Reshaping a minibinder against a VapC family ribonuclease

The starting design is an 84-residue helical minibinder, modelled against a VapC toxin family PIN domain ribonuclease from a Candidatus Verstraetearchaeota archaeon. Every structure and binding effect here is computed rather than measured.

Target: MRRVVVDSSVIVKWAIPEDFSENAVKILRDMGLGVVSLYAPTLALSEVSNVLWKYVLKGFLTSDQAKKAIDLISSIDVSYVKEDWRQLEDALAIALDESISVYDALYVVLAKELNAELVTADEKLYQYAKKRVNAFFISSYR

Starting design: MSEVEEKLKEAIVEYIFEVYPELKEMGVTKEDLEKYVDFFWEPPIFLYLRAAKTPEEIEENIEELKKKVGERVLAHFLVWLRKR

Modelled complex:
């Protein structure tokens, strides 16, 4: 079974229709069929919630719709991995070397440790991650 | 639920069985899926349909909407089945 790390840019698209939603839905379908196992750092929980909060502020969603989106997303069996200081040391080293946030580097660390693919709809994360792990921009997911 | 929304829900169910007929081999009946769509109709997946579409817009775009919503419902339904 393929291991795939996903970030908040993918996870949000399962509940909210937007660019690349069809690609995100295919990942979810593959999980439902047992083709892939999905992973993310626990950081992703906060990131998804923050994206939904921003959508409410922008008028894209009501508060009730954002709460329902969280309910739906929370029902999906993504394995959320709690980071430790060793992983954070690795993430900090990558963040300093590549001039990216520690938050972005943590996804790369997790994908490396799990020997997993990393799938993201964040072009910036993709461009960095492909140098270090088996990364795909969401439209290239197969 | 409006007459147009019921029409869309029926179209979604039909589309799902069309694109993934293996559900019948898994023992899923039309009634099972209809009940899931009824339960699921209020979740965020249908949010943009209610916020952005009039009944007239839904009816005019029903073929496109059934595909887009149907694929999303199918994916979530398969995840839900796997948990059971």
């Amino acid at each position: 079974m393929r291991r795939v790390v996903v970030d908040s840019s993918v996870i949000v698209k399962w509940a909210i229709p937007e660019d690349f939603s069809e690609n995100a839905v295919k990942i979810l379908r593959d999980m439902g069929l047992g083709v892939v196992s999905l992973y993310a750092p626990t950081l992703a929980l906060s990131e998804v919630s923050n994206v939904l909060w921003k959508y409410v502020l922008k008028g894209f969603l009501t508060s009730d719709q954002a709460k329902k989106a969280i309910d739906l997303i929370s029902s999906i069996d993504v394995s959320y991995v709690k980071e430790d200081w060793r992983q954070l040391e690795d993430a900090l080293a990558i963040a300093l070397d590549e001039s990216i946030s520690v938050y972005d580097a943590l996804y790369v660390v997790l994908a490396k440790e799990l020997n997993a693919e990393l799938v993201t709809a964040d072009e910036k994360l993709y461009q960095y991650a492909k140098k270090r792990v088996n990364a795909f921009f969401i439209s290239s997911y197969r | 639920m409006s007459e147009v929304e019921e029409k869309l829900k029926e179209a979604i169910v039909e589309y799902i069985f069309e694109v993934y007929p293996e559900l019948k081999e898994m023992g899923v009946t039309k009634e099972d899926l209809e009940k899931y769509v009824d339960f699921f109709w209020e979740p965020p997946i249908f949010l943009y349909l209610r916020a952005a579409k009039t009944p007239e817009e839904i009816e005019e775009n029903i073929e496109e909407l059934k595909k887009k919503v149907g694929e999303r419902v199918l994916a979530h339904f398969l995840v839900w089945l796997r948990k059971r």

The binder's fifth helix lies across the target's Trp14, Val25, Leu28 and Leu33, with a salt bridge from binder Glu71 to target Arg29. Helices 3 and 4 and their connecting loop cover the target's Pro17, Leu61, Gln65 and Leu72. Each variant is compared with its parent, the best design so far.

Variant 1. Is binding stronger or weaker with L47Q, H76Y and V79Y?

Prediction: Much weaker. In the parent, Leu47 rests against target Leu61 and Gln65, while His76 and Val79 meet target Leu28. His76 also hydrogen-bonds to the target's Trp14 backbone. The variant finds no reliable placement. Two tyrosines may crowd the helix face, but no swap can be singled out.

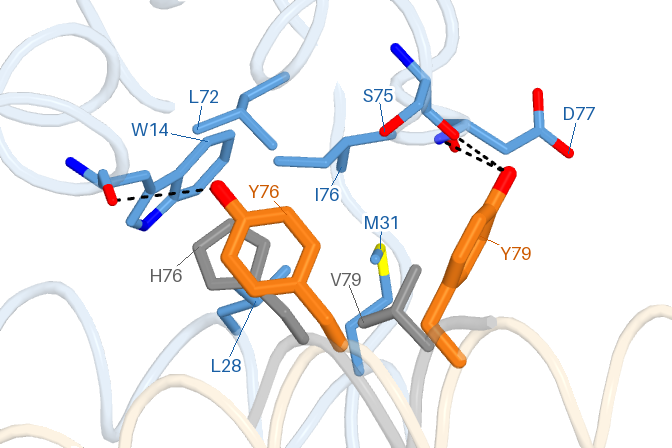
H76Y and V79Y near target Trp14, Leu28 and Ile76, with old side chains gray, new ones orange and target residues blue. Dashes in these pictures mark polar contacts in a single prediction; the text counts only contacts that most of the models share.

Variant 2. Are Y20F and R72E tolerated without loss of affinity?

Prediction: Yes, with affinity about unchanged. Phe20, in a loop, touches target Leu33 as tyrosine did. On helix 5, Glu72 still reaches target Val25 but loses arginine's hydrogen bonds to Ser21 and the Lys13 and Trp14 backbone, suggesting that these bonds add little overall. The parent stays.

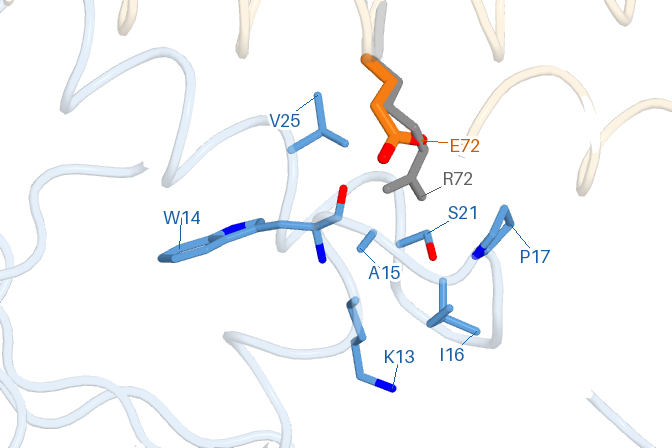
R72E beside target Lys13, Trp14, Ser21 and Val25.

Variant 3. Would E42H likely compromise the binder's hold on the target?

Prediction: Unlikely; the hold probably stays the same. Glu42, on helix 3, only grazes target Lys68. Histidine lies more fully against it but gives up the complementary charge, perhaps an even trade. The swap is not kept.

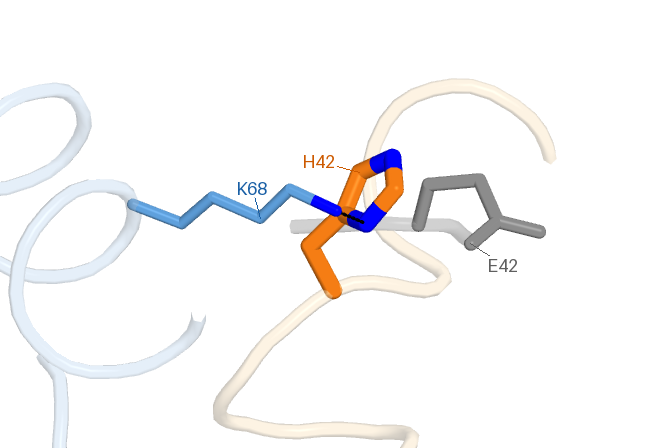
E42H beside target Lys68.

Variant 4. How would you describe the impact of I45E on binding?

Prediction: Negligible, most likely. Ile45, on helix 4, leans on target Leu72, whereas glutamate makes no lasting contact. That hydrophobic touch appears dispensable, and the parent is unchanged.

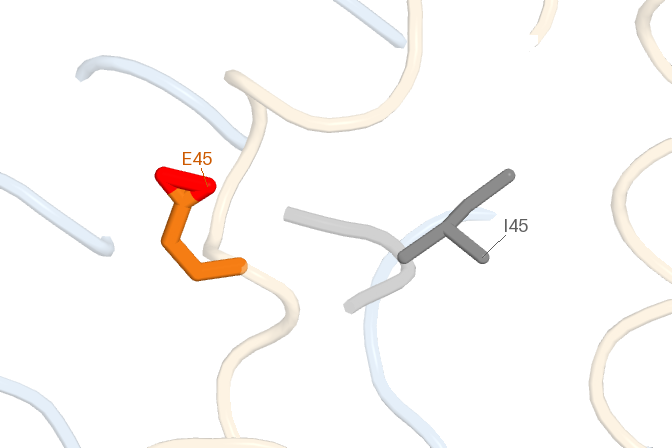
I45E, with the old binder laid onto the new pose and no target residue close enough to draw.

Variant 5. Do I45P, E64K and R72Y make binding stronger or weaker?

Prediction: Neither; about equal. Pro45 also lets go of target Leu72, and position 64 on helix 5 stays clear of the target. Tyr72 keeps hydrogen bonds to target Ser21 and the Lys13 backbone while lying against Trp14 and Val25, plausibly standing in for arginine. None is kept.

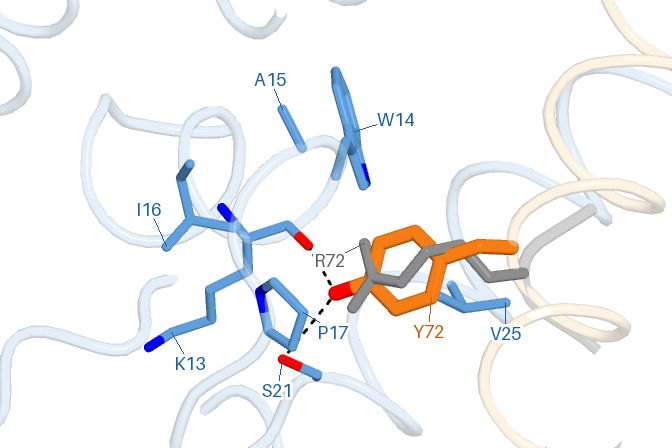
R72Y among target Lys13, Trp14, Ser21 and Val25.

Variant 6. Can the binder take H76Y and L78Q without losing affinity?

Prediction: No, much affinity is lost. The parent's His76 nestles among target Trp14, Leu28 and Leu72, and its Leu78 covers Gly32 and Leu33. The variant has no dependable docking position. H76Y recurs from variant 1, hinting at a cramped site, although polar glutamine could also suit the Leu33 patch poorly.

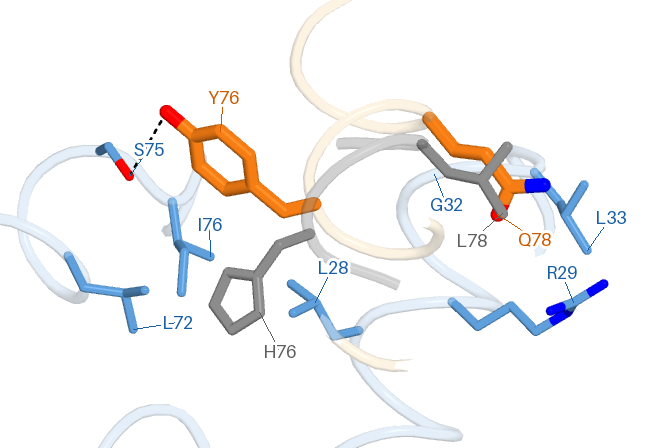
H76Y and L78Q near target Leu28, Gly32, Leu33 and Leu72.

Variant 7. Would V69A and R72H likely loosen the binder's hold?

Prediction: Unlikely; the hold would probably tighten. Position 69 on helix 5 has no stable target contact either way. His72 makes fewer hydrogen bonds than arginine, but keeps the one to the target's Trp14 backbone and sits against Trp14 and Val25. Elsewhere, binder Glu42 gains a hydrogen bond to target Gln65, and Pro43 and Pro44 gain contacts with target Ala69 and Pro17. The compact ring may let the binder settle, though credit belongs to the pair. This becomes the parent.

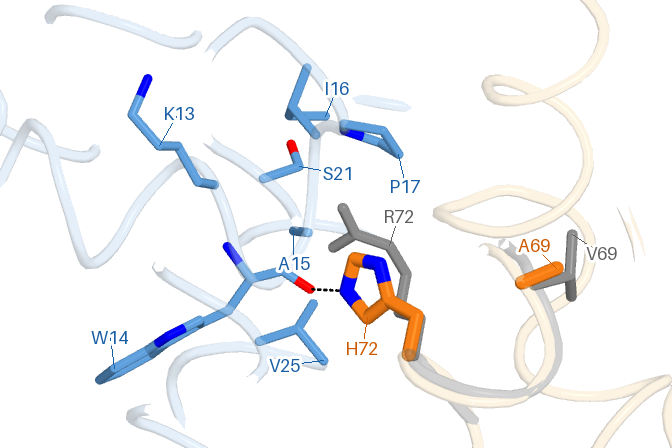
R72H and V69A, with target Lys13, Trp14 and Val25.

Variant 8. What impact do P43Y and V79Y have on binding?

Prediction: Strongly negative, most likely. Tyr43, on helix 3, keeps target Lys68 but trades Ala15 and Ala69 for Leu72. Tyr79 leaves target Leu28 for Met31 and new hydrogen bonds to Ser75 and Asp77. Binder Glu42, Pro44 and Leu47 each lose a contact, so the bulky rings may shift the binder at a cost the new bonds cannot repay.

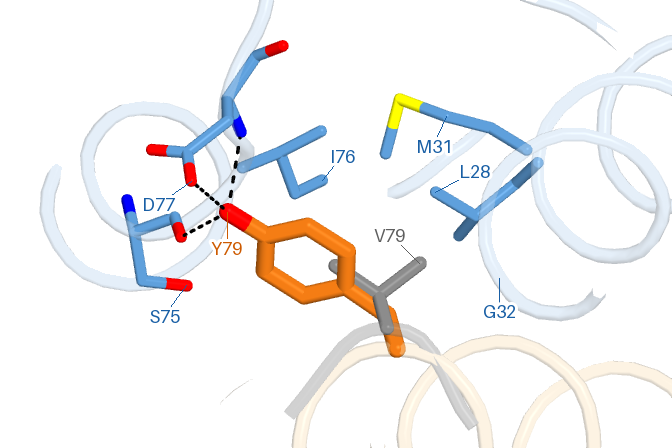
V79Y near target Leu28, Met31, Ser75 and Asp77.

Variant 9. Pick the word for binding with F40M and P43A: stronger or weaker?

Prediction: Weaker, by a wide margin. On helix 3, Phe40 presses against target Leu72, and Pro43 against Ala15, Lys68 and Ala69. Both replacements merely brush Leu72. A new backbone hydrogen bond from binder Ile45 to target Ala15 apparently cannot offset the looser fit.

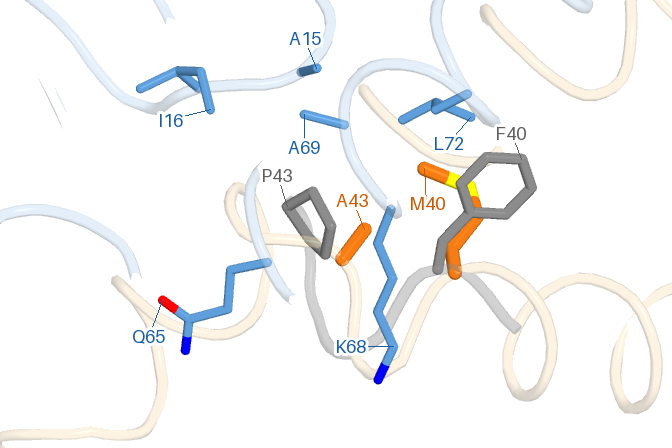
P43A and F40M near target Ala15, Lys68, Ala69 and Leu72.

Variant 10. Is E42R tolerated without loss of affinity?

Prediction: No, affinity is lost. Glutamate's hydrogen bond to target Gln65 disappears, and arginine brings a positive charge close to target Lys68. Repulsion is a likely cause, since largely neutral histidine was tolerated here in the earlier parent.

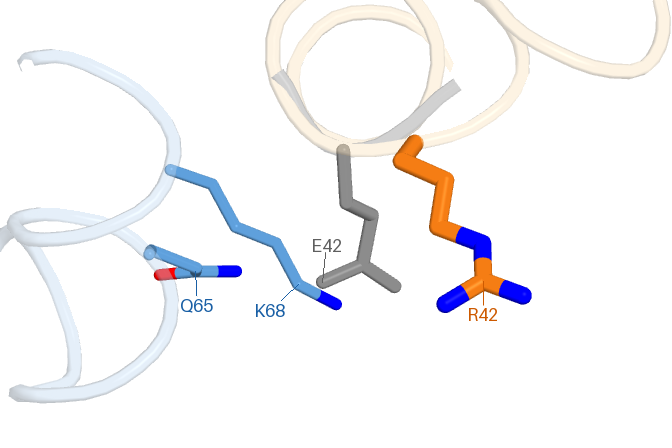
E42R beside target Gln65 and Lys68.

Variant 11. Would H72Q and R82L likely compromise the hold?

Prediction: Yes, probably severely. Gln72 hydrogen-bonds to the target's Lys13 and Trp14 backbone but lacks histidine's ring contact with Trp14. Late in helix 5, Leu82 meets target Leu33 in place of arginine's Gly32 and Gly34, and binder Leu78 slips off Gly32. Either swap could be responsible.

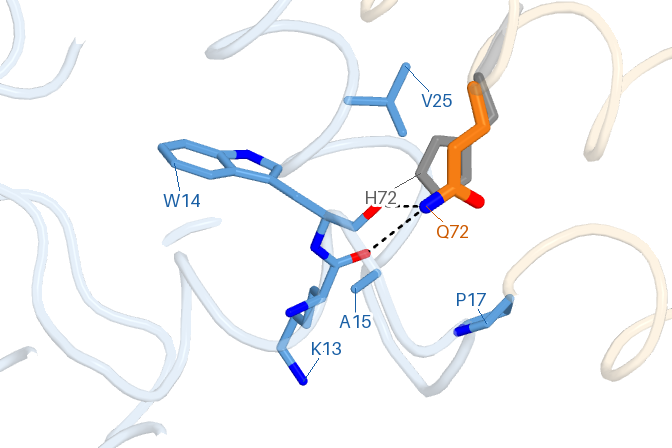
H72Q beside target Lys13, Trp14 and Val25.

Variant 12. How would you describe the impact of R50Y, H72M and R82T?

Prediction: Very negative, most likely. Tyr50, on helix 4, loses arginine's faint contact with target Ile16 and Pro17. Met72 still touches target Trp14 and Val25 but cannot donate histidine's hydrogen bond. Thr82 retains only target Gly32. As in variant 11, His72 and Arg82 change together, so their contributions cannot be separated.

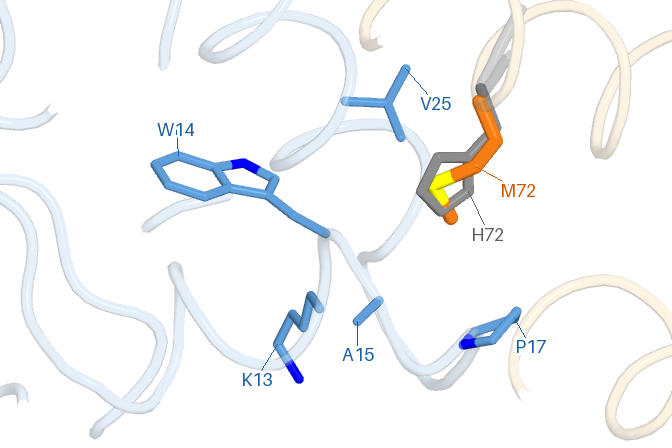
H72M beside target Trp14 and Val25.

Variant 13. Is the P44V variant's binding stronger or weaker?

Prediction: Neither; about equal. Pro44, in the loop before helix 4, sits against target Pro17. Valine instead skims target Trp14, Ala15, Pro17 and Leu72, perhaps exchanging one firm contact for several light ones. The parent stays.

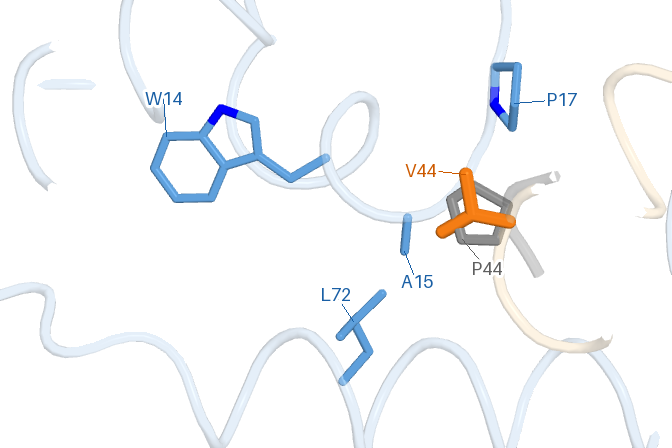
P44V among target Trp14, Ala15, Pro17 and Leu72.

Variant 14. Are D38N, P43H and P44V tolerated without loss of affinity?

Prediction: Yes, and affinity even improves. Position 38 on helix 3 remains off the interface, and Val44 takes over the contact with target Pro17. His43 keeps target Lys68 and exchanges Ala15 and Ala69 for Leu72. Binder Glu42 trades its bond to target Gln65 for a salt bridge with Lys68, a plausible source of the gain. P44V alone made little difference, so the other swaps or the combination probably matter. All three enter the new parent.

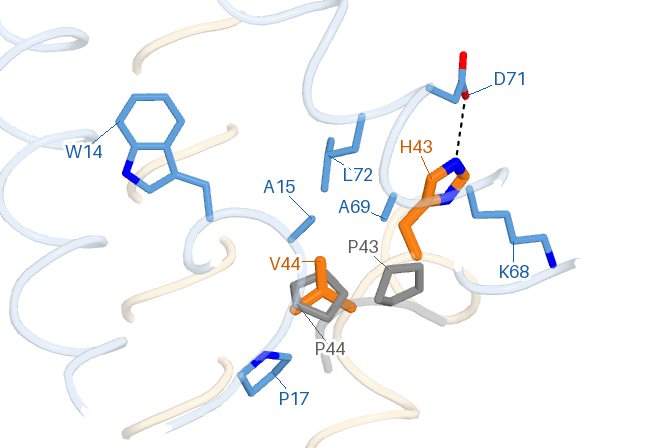
P43H and P44V near target Pro17, Lys68, Asp71 and Leu72.

Variant 15. Would V44I and E71V likely compromise the binder's grip?

Prediction: Yes, probably by a lot. Ile44 moves from target Pro17 to Ala15. Val71 scarcely reaches target Val25 and cannot make glutamate's salt bridge with Arg29. Losing that charge pair is a reasonable explanation, though the larger loop residue may contribute.

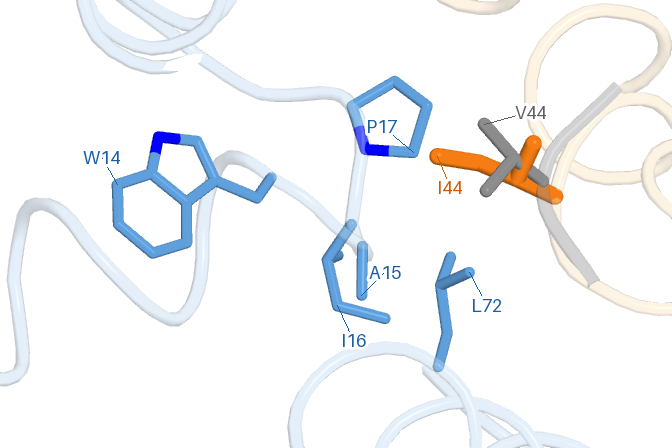
V44I near target Ala15 and Pro17.

Variant 16. What is the impact of L47S, H72D and L74I on binding?

Prediction: Sharply negative, most likely. In the parent, Leu47 spans target Ile16, Pro17 and Leu61, His72 bonds to the target's Trp14 backbone, and Leu74 on helix 5 just reaches target Arg29. No convincing complex emerges for the variant. Serine would leave a hydrophobic patch uncovered, and aspartate cannot normally donate that bond, so both are suspects.

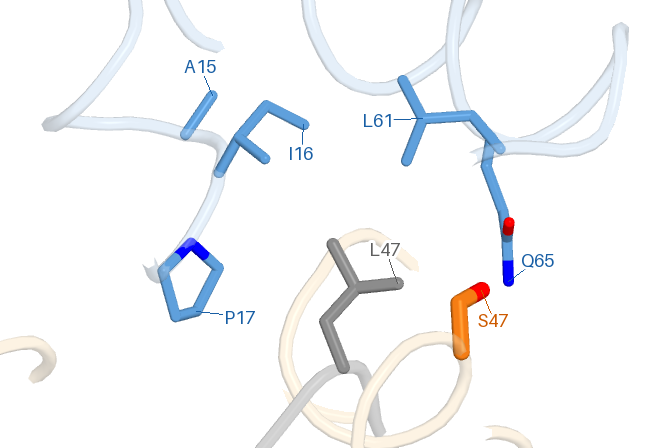
L47S near target Ile16, Pro17 and Leu61, with the variant laid onto the earlier design's pose.

Variant 17. Does F40L make binding stronger or weaker?

Prediction: Stronger. Leucine keeps phenylalanine's contact with target Leu72. Binder Val44 now reaches it too, while Phe46 meets target Gln65 and Val79 meets Met31. Despite some losses, including binder Arg50's hydrogen bond to the target's Phe60 backbone, the smaller branched side chain seems to seat the binder better. It joins the parent.

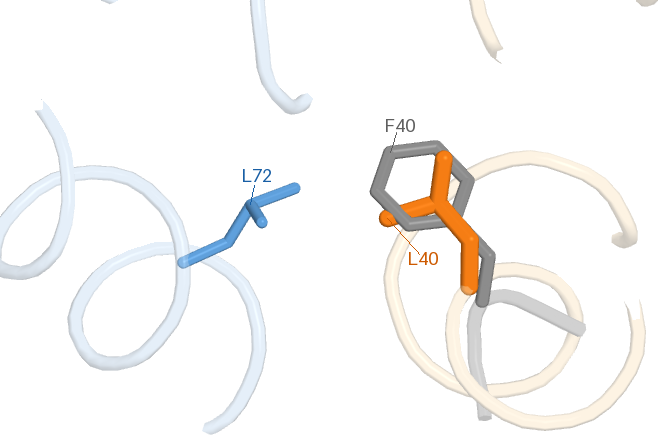
F40L beside target Leu72.

Variant 18. Is L78H tolerated without loss of affinity?

Prediction: No, affinity falls steeply. Histidine touches the same target residues as leucine, Arg29, Gly32 and Leu33, so those contacts alone do not explain the drop. A polar ring may suit this patch poorly, and binder His76 also stops resting against target Trp14.

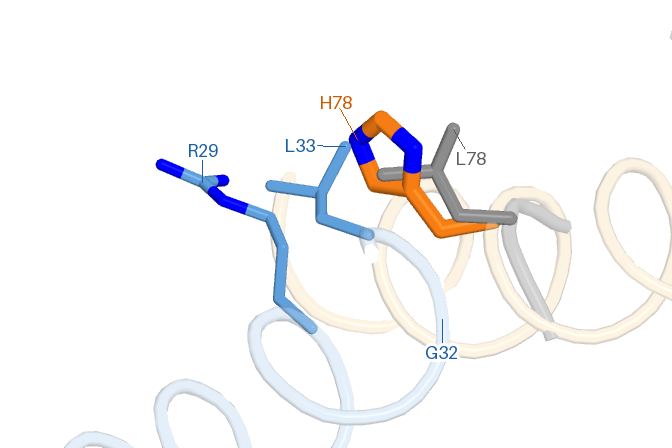
L78H against target Arg29, Gly32 and Leu33.

The best design overall is variant 17, carrying D38N, F40L, P43H, P44V, V69A and R72H. It is predicted to bind far better than the start, with a confidently modelled interface.

Final design: MSEVEEKLKEAIVEYIFEVYPELKEMGVTKEDLEKYVNFLWEHVIFLYLRAAKTPEEIEENIEELKKKAGEHVLAHFLVWLRKR

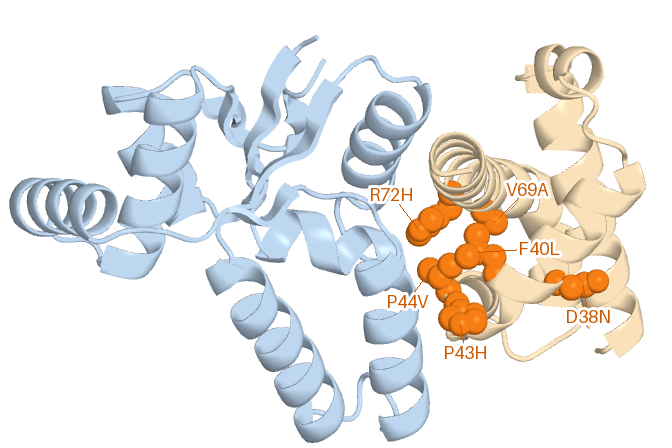
The final complex, with the target pale blue, the binder pale orange and side chains that differ from the start as orange spheres.

The predictions favor a snug, largely hydrophobic face with polar partners around it. On helix 5, that means histidines at 72 and 76 bonding to the target's Trp14 backbone, small residues at 75 and 79 over target Leu28, and Leu78 and Arg82 near target Gly32. Across helices 3 and 4, they favor Leu40, His43 and Val44 around target Leu72, and Leu47 over target Ile16, Pro17 and Leu61. Glutamates at 42 and 71 complement the target's Lys68 and Arg29, while position 45 appears forgiving.

The clearest things to avoid are arginine at 42 and histidine at 78, each unfavorable on its own. Tyrosine at 76 or 79, polar residues at 47, and removal of Glu71 or Arg82 also look risky, though that evidence comes only from combined swaps.